Mutating a minibinder against a Klebsiella S24 family peptidase

The target is an S24 family peptidase from Klebsiella pneumoniae, possibly a single domain of it.

Target sequence: MRADGEDDKKPSHINHDVFRVDILDLAVSAGPGIVNQEFVEILRSVEYAPAEARHMFDGRKAESIRIINVRGDSMSGTIEPGDLLFVDISVKSFDGDGIYAFLYDDTAHVKRLQKMKDKLLVISDNKSYAPWDPIEKEEMNRVLVFGKVIGSMPQTYRKHG

The site spans strands carrying target Leu24, Arg66, Ile68, Leu103, Leu144 and Phe146, loops carrying Phe39, Arg71, Lys92 and Asp106, and a helical stretch at Met140 and Asn141. The binder has 88 residues and three helices. All structures and outcomes here are computational predictions, and none has been measured.

Starting binder: MPKFSEKEFEKKLVKAVRRFAKKQIKKLKKESKDKKGKKKIKLPAEKVDKLIKMLQEIEKSIEDEDINPEEVVTKLEKAIDILLLLVV

A model of the two together, with the target as the first chain:
């Protein structure tokens, strides 16, 4: 017999370390009567249970994570406008194939980077965007990584009343 | 893949942030005045000017030998936040 904890042992609450991350956006059109507006605003905060955070963020620190709304469509098919995008800004260099936020010369991009022999492929998942010539080994110093996309989350709300 | 020294990375990042932000902000200002601009972000002119000045101050601070390293990190993270919000 096992009445001992299969269903009854859920925690009534958790009151210790929570993984809290803010969702950021550009501060748009605060009224003239609101003075202390920063250029960046927090839309809301999200807290994750410790086990969930370990799964989603692989032990990354909360302060390294940024959550932002996607407006662009260059990665459509993978990341859609309206999705939440999760970015690890502690990643400062290419550390394996994936989706990165980076500068090429003085222009910022969010695109898929893939190492192929001694070339770096730059891929927009939305194929209506013009392809890049691969970045050759001699030109890789023109790439400055400032973040790695670790995940994304579609958002859908249906009102029933 | 090349890695930059910490100081070299800081200088390159802040300079690029300032240049990219100026270009994007000019583009956004132009598009907000154009009837063809659709789902574009509209930024008040004064917020644009504040952003540019803030980025210039960050660049100057990175050049300052006396600045607290933790303060540099904080300023760089603000610049990165702005880049992400403008590029995404």
């Amino acid at each position: 017999m096992r009445a001992d904890g299969e269903d009854d042992k859920k925690p009534s609450h958790i009151n210790h370390d929570v993984f809290r991350v803010d969702i950021l956006d550009l501060a748009v059109s605060a009224g003239p009567g609101i003075v202390n507006q920063e250029f960046v605003e927090i839309l809301r905060s999200v807290e994750y249970a410790p086990a969930e955070a370990r799964h989603m963020f692989d032990g990354r620190k909360a302060e390294s994570i940024r959550i932002i709304n996607v407006r662009g469509d260059s990665m459509s098919g993978t990341i859609e406008p309206g999705d939440l995008l999760f970015v690890d800004i502690s990643v400062k260099s290419f550390d394996g194939d994936g989706i990165y936020a980076f500068l090429y010369d003085d222009t910022a991009h969010v695109k898929r980077l893939q190492k192929m022999k001694d070339k770096l492929l730059v891929i927009s998942d939305n194929k209506s965007y013009a392809p890049w010539d691969p970045i050759e080994k001699e030109e890789m110093n023109r790439v400055l990584v400032f973040g790695k996309v670790i995940g994304s989350m579609p958002q859908t709300y249906r009102k029933h009343g | 893949m090349p890695k930059f020294s910490e100081k070299e990375f800081e200088k390159k990042l802040v300079k690029a942030v300032r240049r990219f932000a100026k270009k994007q902000i000019k583009k956004l200002k132009k598009e907000s005045k154009d009837k063809k601009g659709k789902k574009k972000i509209k930024l008040p002119a004064e917020k644009v000017d504040k952003l540019i000045k803030m980025l210039q101050e960050i660049e100057k601070s990175i050049e300052d030998e006396d600045i607290n390293p933790e303060e540099v990190v904080t300023k760089l993270e603000k610049a990165i936040d702005i880049l992400l919000l403008l590029v995404v």

The first mutant combines P2L, K47R, L84V and L85M. Binder Pro2 rests on target Met140 and Asn141, and Lys47 grazes target Phe39. In helix 3, Leu84 sits against target Arg66, Ile68, Val87 and Phe146, and Leu85 against target Asp25, Leu26, Val40 and Ile68. The model expects binding to fall sharply, and finds no reliable pose. Valine may be too short for position 84, but any of the mutations could contribute.

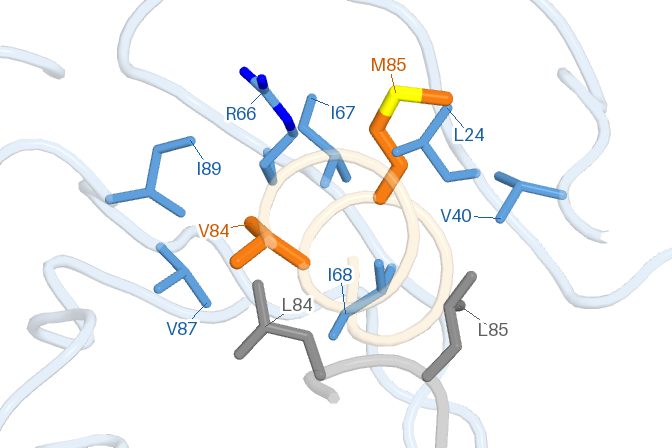
L85M and L84V laid onto the earlier pose near target Leu24, Val40, Arg66 and Ile68, with old side chains gray, new ones orange and target residues blue. Throughout, dashed lines are the polar contacts of just the one model drawn; the text goes by what most predictions agree on, which may be fewer bonds.

M1Q and I82V replace the binder's terminal Met1, which touches target Phe94, Leu120 and Met140, and Ile82, which touches target Phe39. The pair probably makes little difference to predicted binding. Gln1 finds no lasting partner and Val82 only brushes target Val40, so the old contacts seem dispensable. The starting design remains the running best.

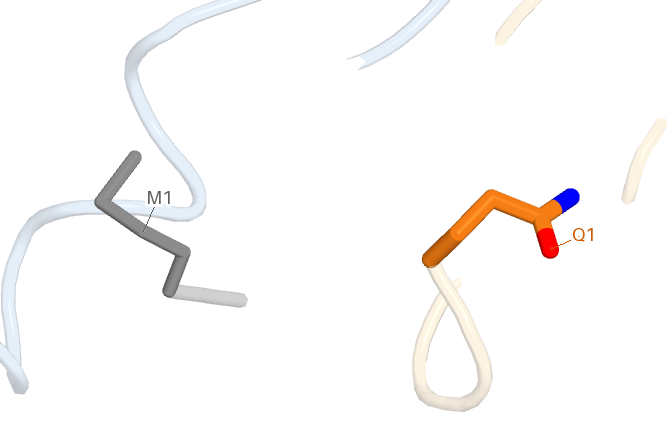
M1Q, with the old binder laid onto the new pose and no target residue near enough to draw.

K3Y and F9Y alter binder Lys3, a loop residue against target Ser93, and Phe9, which lies in helix 1 against target Lys92 and Leu144. This mutant is predicted to bind more tightly than the running best, and takes its place. Tyr3 meets target Met140 as Met1 lets go. Tyr9 keeps the old packing and hydrogen-bonds to the backbone of target Val145, plausibly a good use of the added hydroxyl, though either tyrosine could carry the gain.

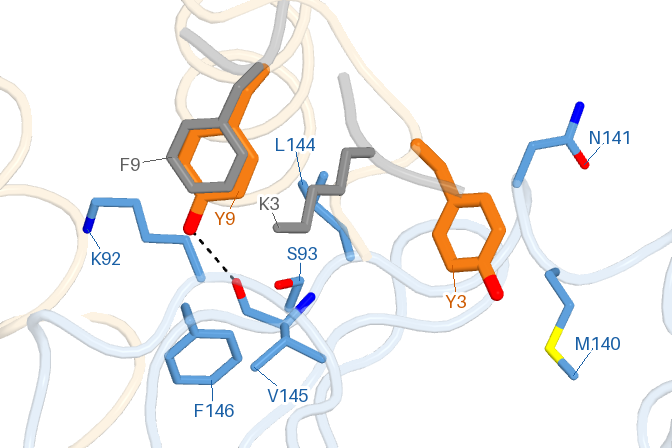
F9Y and K3Y beside target Lys92, Ser93, Met140, Leu144 and Val145.

Next come F4Y and L85I. Binder Phe4 lies on target Asn141 and Leu144, while Leu85 touches target Leu24 through Leu26, Val40 and Ile68. The mutant is expected to bind on par with the running best, which stays. Tyr4 adds a hydrogen bond to the backbone of target Asn141, and Ile85 keeps most of the packing but loses Ile68. A new hydrogen bond need not bring a net gain.

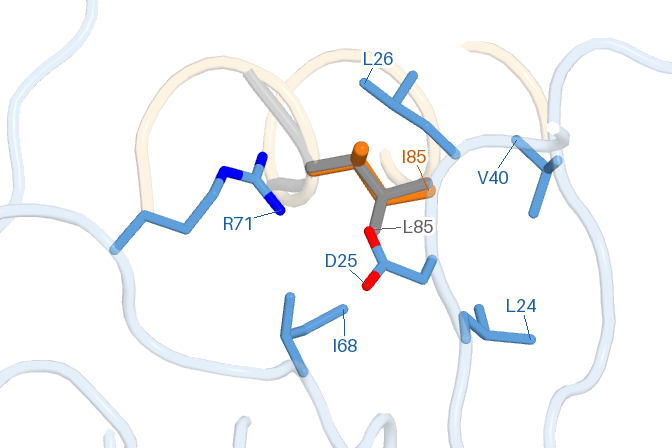
L85I among target Leu24, Asp25, Leu26, Val40, Ile68 and Arg71.

M1L and L84K change binder Met1, now only skimming target Ser93, and Leu84, which sits against target Ile68, Val87 and Phe146. The binder is predicted to show a large loss in affinity, with no dependable pose. The likelier cause is lysine, which would bury a positive charge among hydrophobic groups and next to target Arg66.

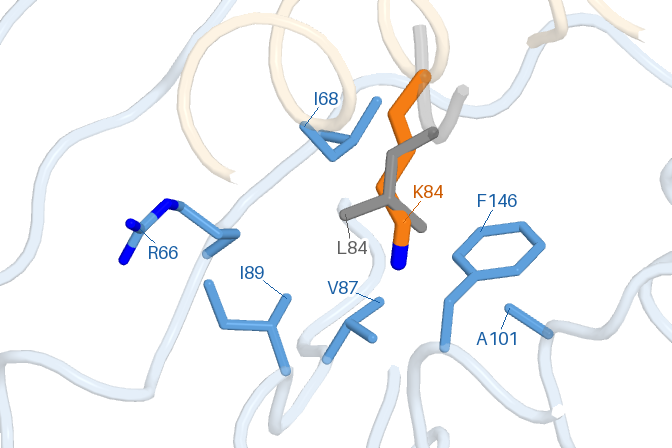
L84K laid onto the earlier pose near target Arg66, Ile68, Val87 and Phe146.

M1N, P44F, M54Q and K78R act on binder residues with little contact: Met1 skims target Ser93, Pro44 skims target Val28, and Met54 and Lys78 have no steady partner. The model expects binding to rise, and this becomes the running best. Asn1 hydrogen-bonds to the backbone of target Lys92, Phe44 reaches target Leu26, and Gln54 and Arg78 both meet target Phe39. Binder Lys15 also gains a salt bridge to target Asp106. The broader interface may explain the gain, but no mutation is isolated.

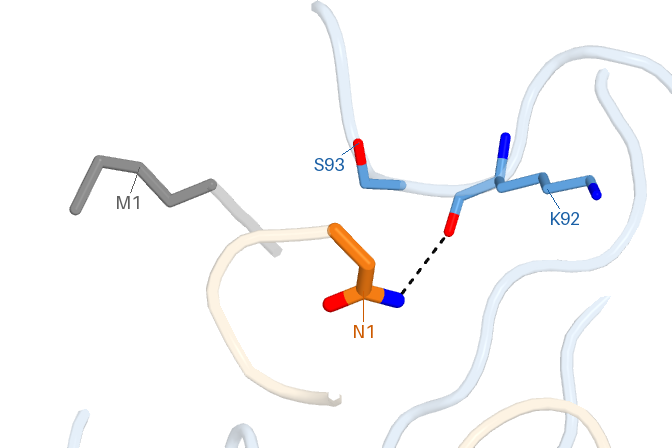
M1N beside target Lys92 and Ser93, with the old binder laid onto the new pose.

K15H and Q54M replace binder Lys15, paired with target Asp106, and Gln54, resting on target Phe39. Together they are predicted to impair binding. His15 hardly reaches the aspartate and Met54 again has no stable contact. Histidine is shorter and mostly uncharged, so the lost salt bridge is a reasonable suspect, as is the lost Phe39 contact.

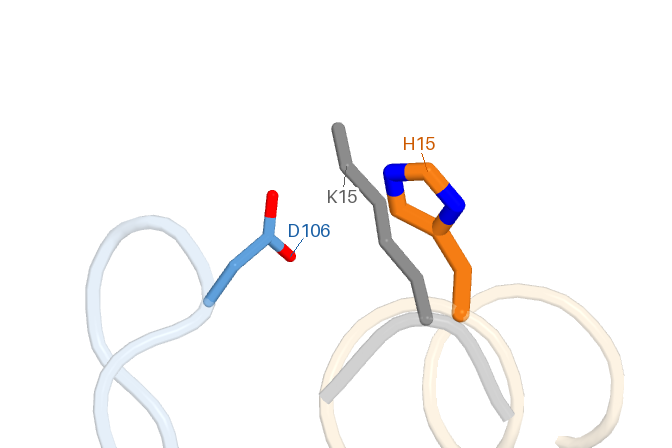
K15H beside target Asp106.

Y9N, F20Y, I82L and L85M come together. Binder Tyr9 bonds to target Val145, Phe20 covers target Thr107 and Ala108, Ile82 brushes target Val40, and Leu85 touches target Leu24 and Asp25. By the model's prediction, the mutant should bind less tightly than the running best. Tyr20 adds contact with target Asp106 and Leu82 changes little, but Asn9 keeps only target Leu144, and Met85 loses a backbone hydrogen bond to target Arg71. Those losses may outweigh the addition.

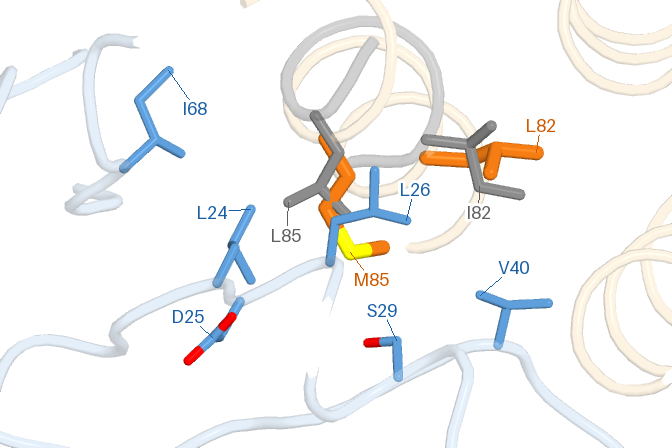
L85M and I82L near target Leu24, Asp25, Leu26 and Val40.

In the mutant with P2V, Y3F, K12F and L83F, the replaced binder residues are Pro2, faintly touching target Ser93, and Tyr3, Lys12 and Leu83, on target Met140, Leu144 and Phe146 respectively. It is expected to bind far more weakly than the running best. Phe12 keeps its partner and Phe83 spreads onto target Ala101 through Leu103 and Ala108, but the pose shifts and Val2 and Phe3 lose touch. The bulkier ring at 83 may push the binder out of place.

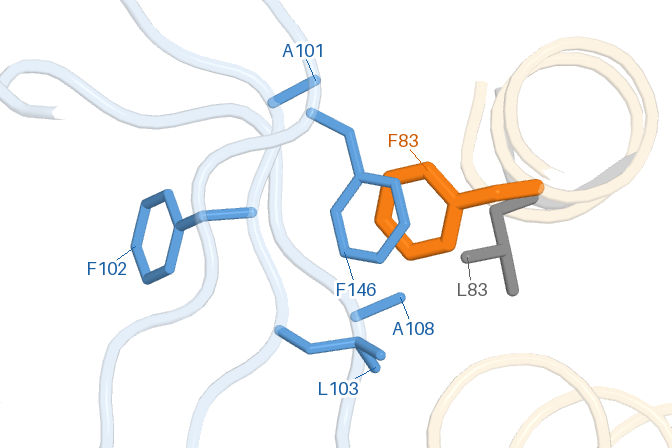
L83F among target Ala101, Phe102, Leu103, Ala108 and Phe146.

Y9L and F44Y replace binder Tyr9, against target Lys92, Leu144 and Val145, and Phe44, against target Leu26. A large loss in affinity is predicted. Leu9 holds only target Leu144, Tyr44 moves to target Phe39, and binder Asn1 and Phe4 shed contacts. Leucine has neither tyrosine's reach nor its hydroxyl, which may loosen this end of the binder.

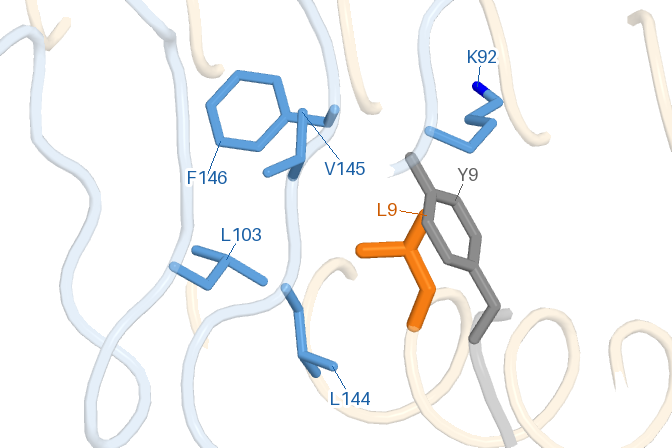
Y9L near target Lys92, Leu144, Val145 and Phe146.

K75R and L86K both fall in helix 3, where binder Lys75 has no regular partner and the backbone of Leu86 hydrogen-bonds to target Arg71. The model expects binding to fall steeply. Arg75 stays free, Lys86 loses the bond and only grazes target Ala108, and binder Phe20 leaves target Thr107 and Ala108. A positive charge near target Arg71 may unsettle the helix end.

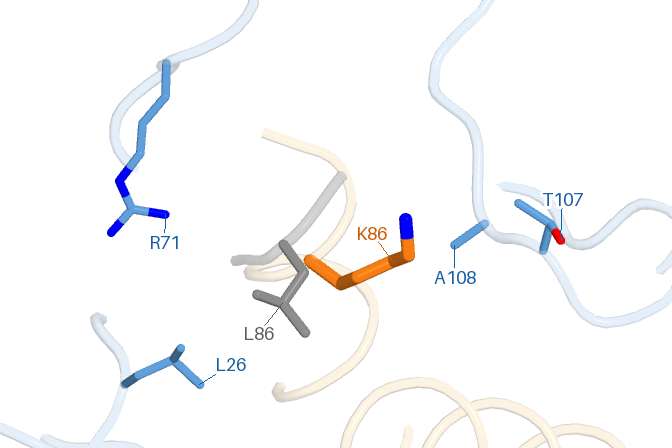
L86K near target Leu26, Arg71, Thr107 and Ala108.

L84A and V87G shrink binder Leu84, against target Arg66, Ile68, Val87 and Phe146, and binder Val87, against target Ala108 through Val110. They severely impair modelled binding. Ala84 reaches only target Leu24 and Ile68, and Gly87 makes just glancing contacts. The likely cost is unfilled hydrophobic space, and glycine may also fray the helix.

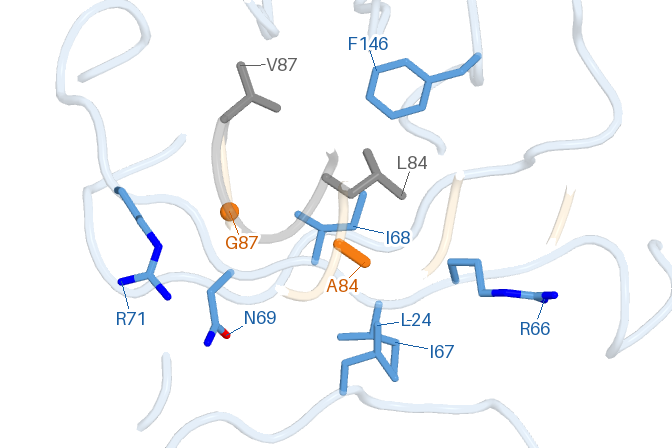
L84A and V87G near target Leu24, Arg66, Ile68, Arg71 and Phe146.

Y9M and K40R change binder Tyr9, bonded to target Val145, and Lys40, which touches target Ala27. The mutant is predicted to bind much less tightly than the running best. Met9 scarcely meets target Leu144, Arg40 only brushes target Val28, and binder Asn1 and Phe4 again lose contacts. As with asparagine and leucine, the missing ring and hydroxyl at position 9 are a plausible cause.

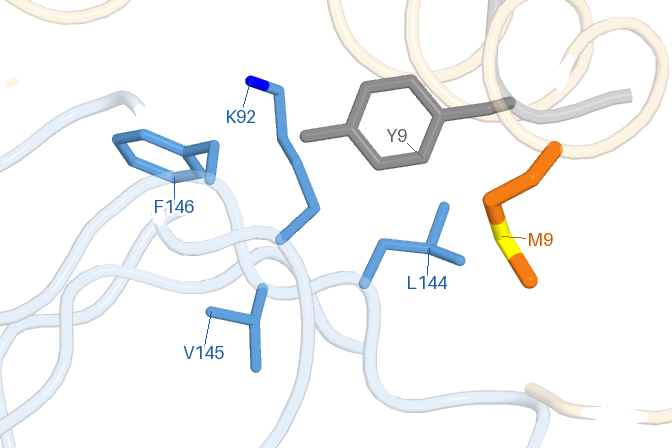
Y9M near target Lys92, Leu144, Val145 and Phe146.

V14T and V88Q replace binder Val14, which makes no steady contact, and the terminal Val88, which touches target Ile68, Val70 and Leu85 and pairs its backbone with target Arg71 and Gly72. The mutant is predicted to show stronger binding, and becomes the running best. Thr14 remains uninvolved, while Gln88 lies against target Arg71 and hydrogen-bonds to its backbone. Since hydrophobic packing is given up, the contacts do not readily explain the gain.

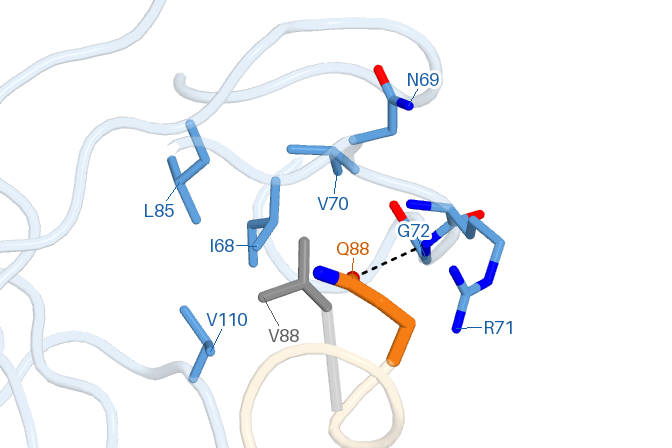
V88Q among target Ile68, Val70, Arg71, Gly72 and Leu85.

F4Y and A16I alter binder Phe4, on target Asn141 and Leu144, and Ala16, on target Leu103. Affinity is predicted to drop far below that of the running best. Ile16 touches target Asp106 as well as Leu103, and Tyr4 loses steady contact. F4Y appeared harmless in an earlier background, so crowding by isoleucine is the likelier cause.

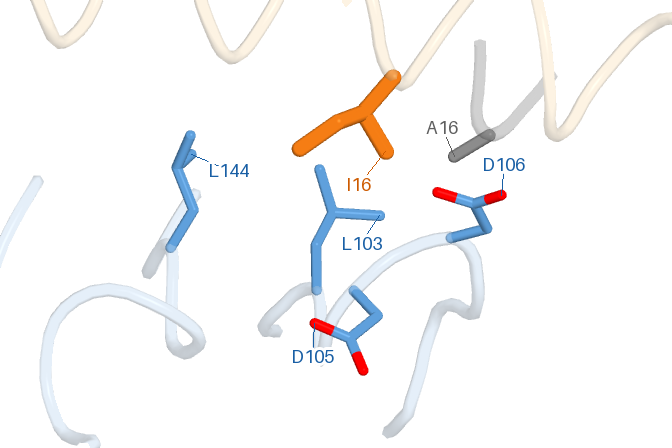
A16I near target Leu103, Asp105, Asp106 and Leu144.

The best design overall carries M1N, K3Y, F9Y, V14T, P44F, M54Q, K78R and V88Q. It has a confidently modelled interface and is predicted to bind far better than the start.

Final binder: NPYFSEKEYEKKLTKAVRRFAKKQIKKLKKESKDKKGKKKIKLFAEKVDKLIKQLQEIEKSIEDEDINPEEVVTKLERAIDILLLLVQ

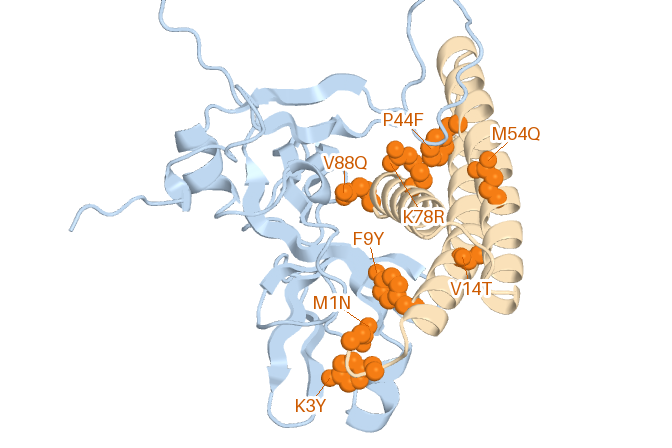
The final complex, with the target pale blue, the binder pale orange and side chains that differ from the start as orange spheres.

The predictions favor a hydrophobic face on helix 3, with binder Ile80, Leu83, Leu84, Leu85 and Val87 covering target Leu24, Ile68, Leu103, Val110 and Phe146, and Glu77 and Asp81 pairing with target Arg66. On helix 1 they favor tyrosine at 9 to reach the backbone of target Val145, a small residue at 16, and positive side chains at 15 and 19 for target Asp106. Binder Phe44 on target Leu26, Gln54 and Arg78 on target Phe39, and Gln88 on target Arg71 extend the interface. Positions 1 and 82 look tolerant. Although every mutation was tried in combination, the predictions argue against shrinking 84 or 87, placing lysine at 84 or 86, enlarging 16 or 83, and giving up the ring at 9.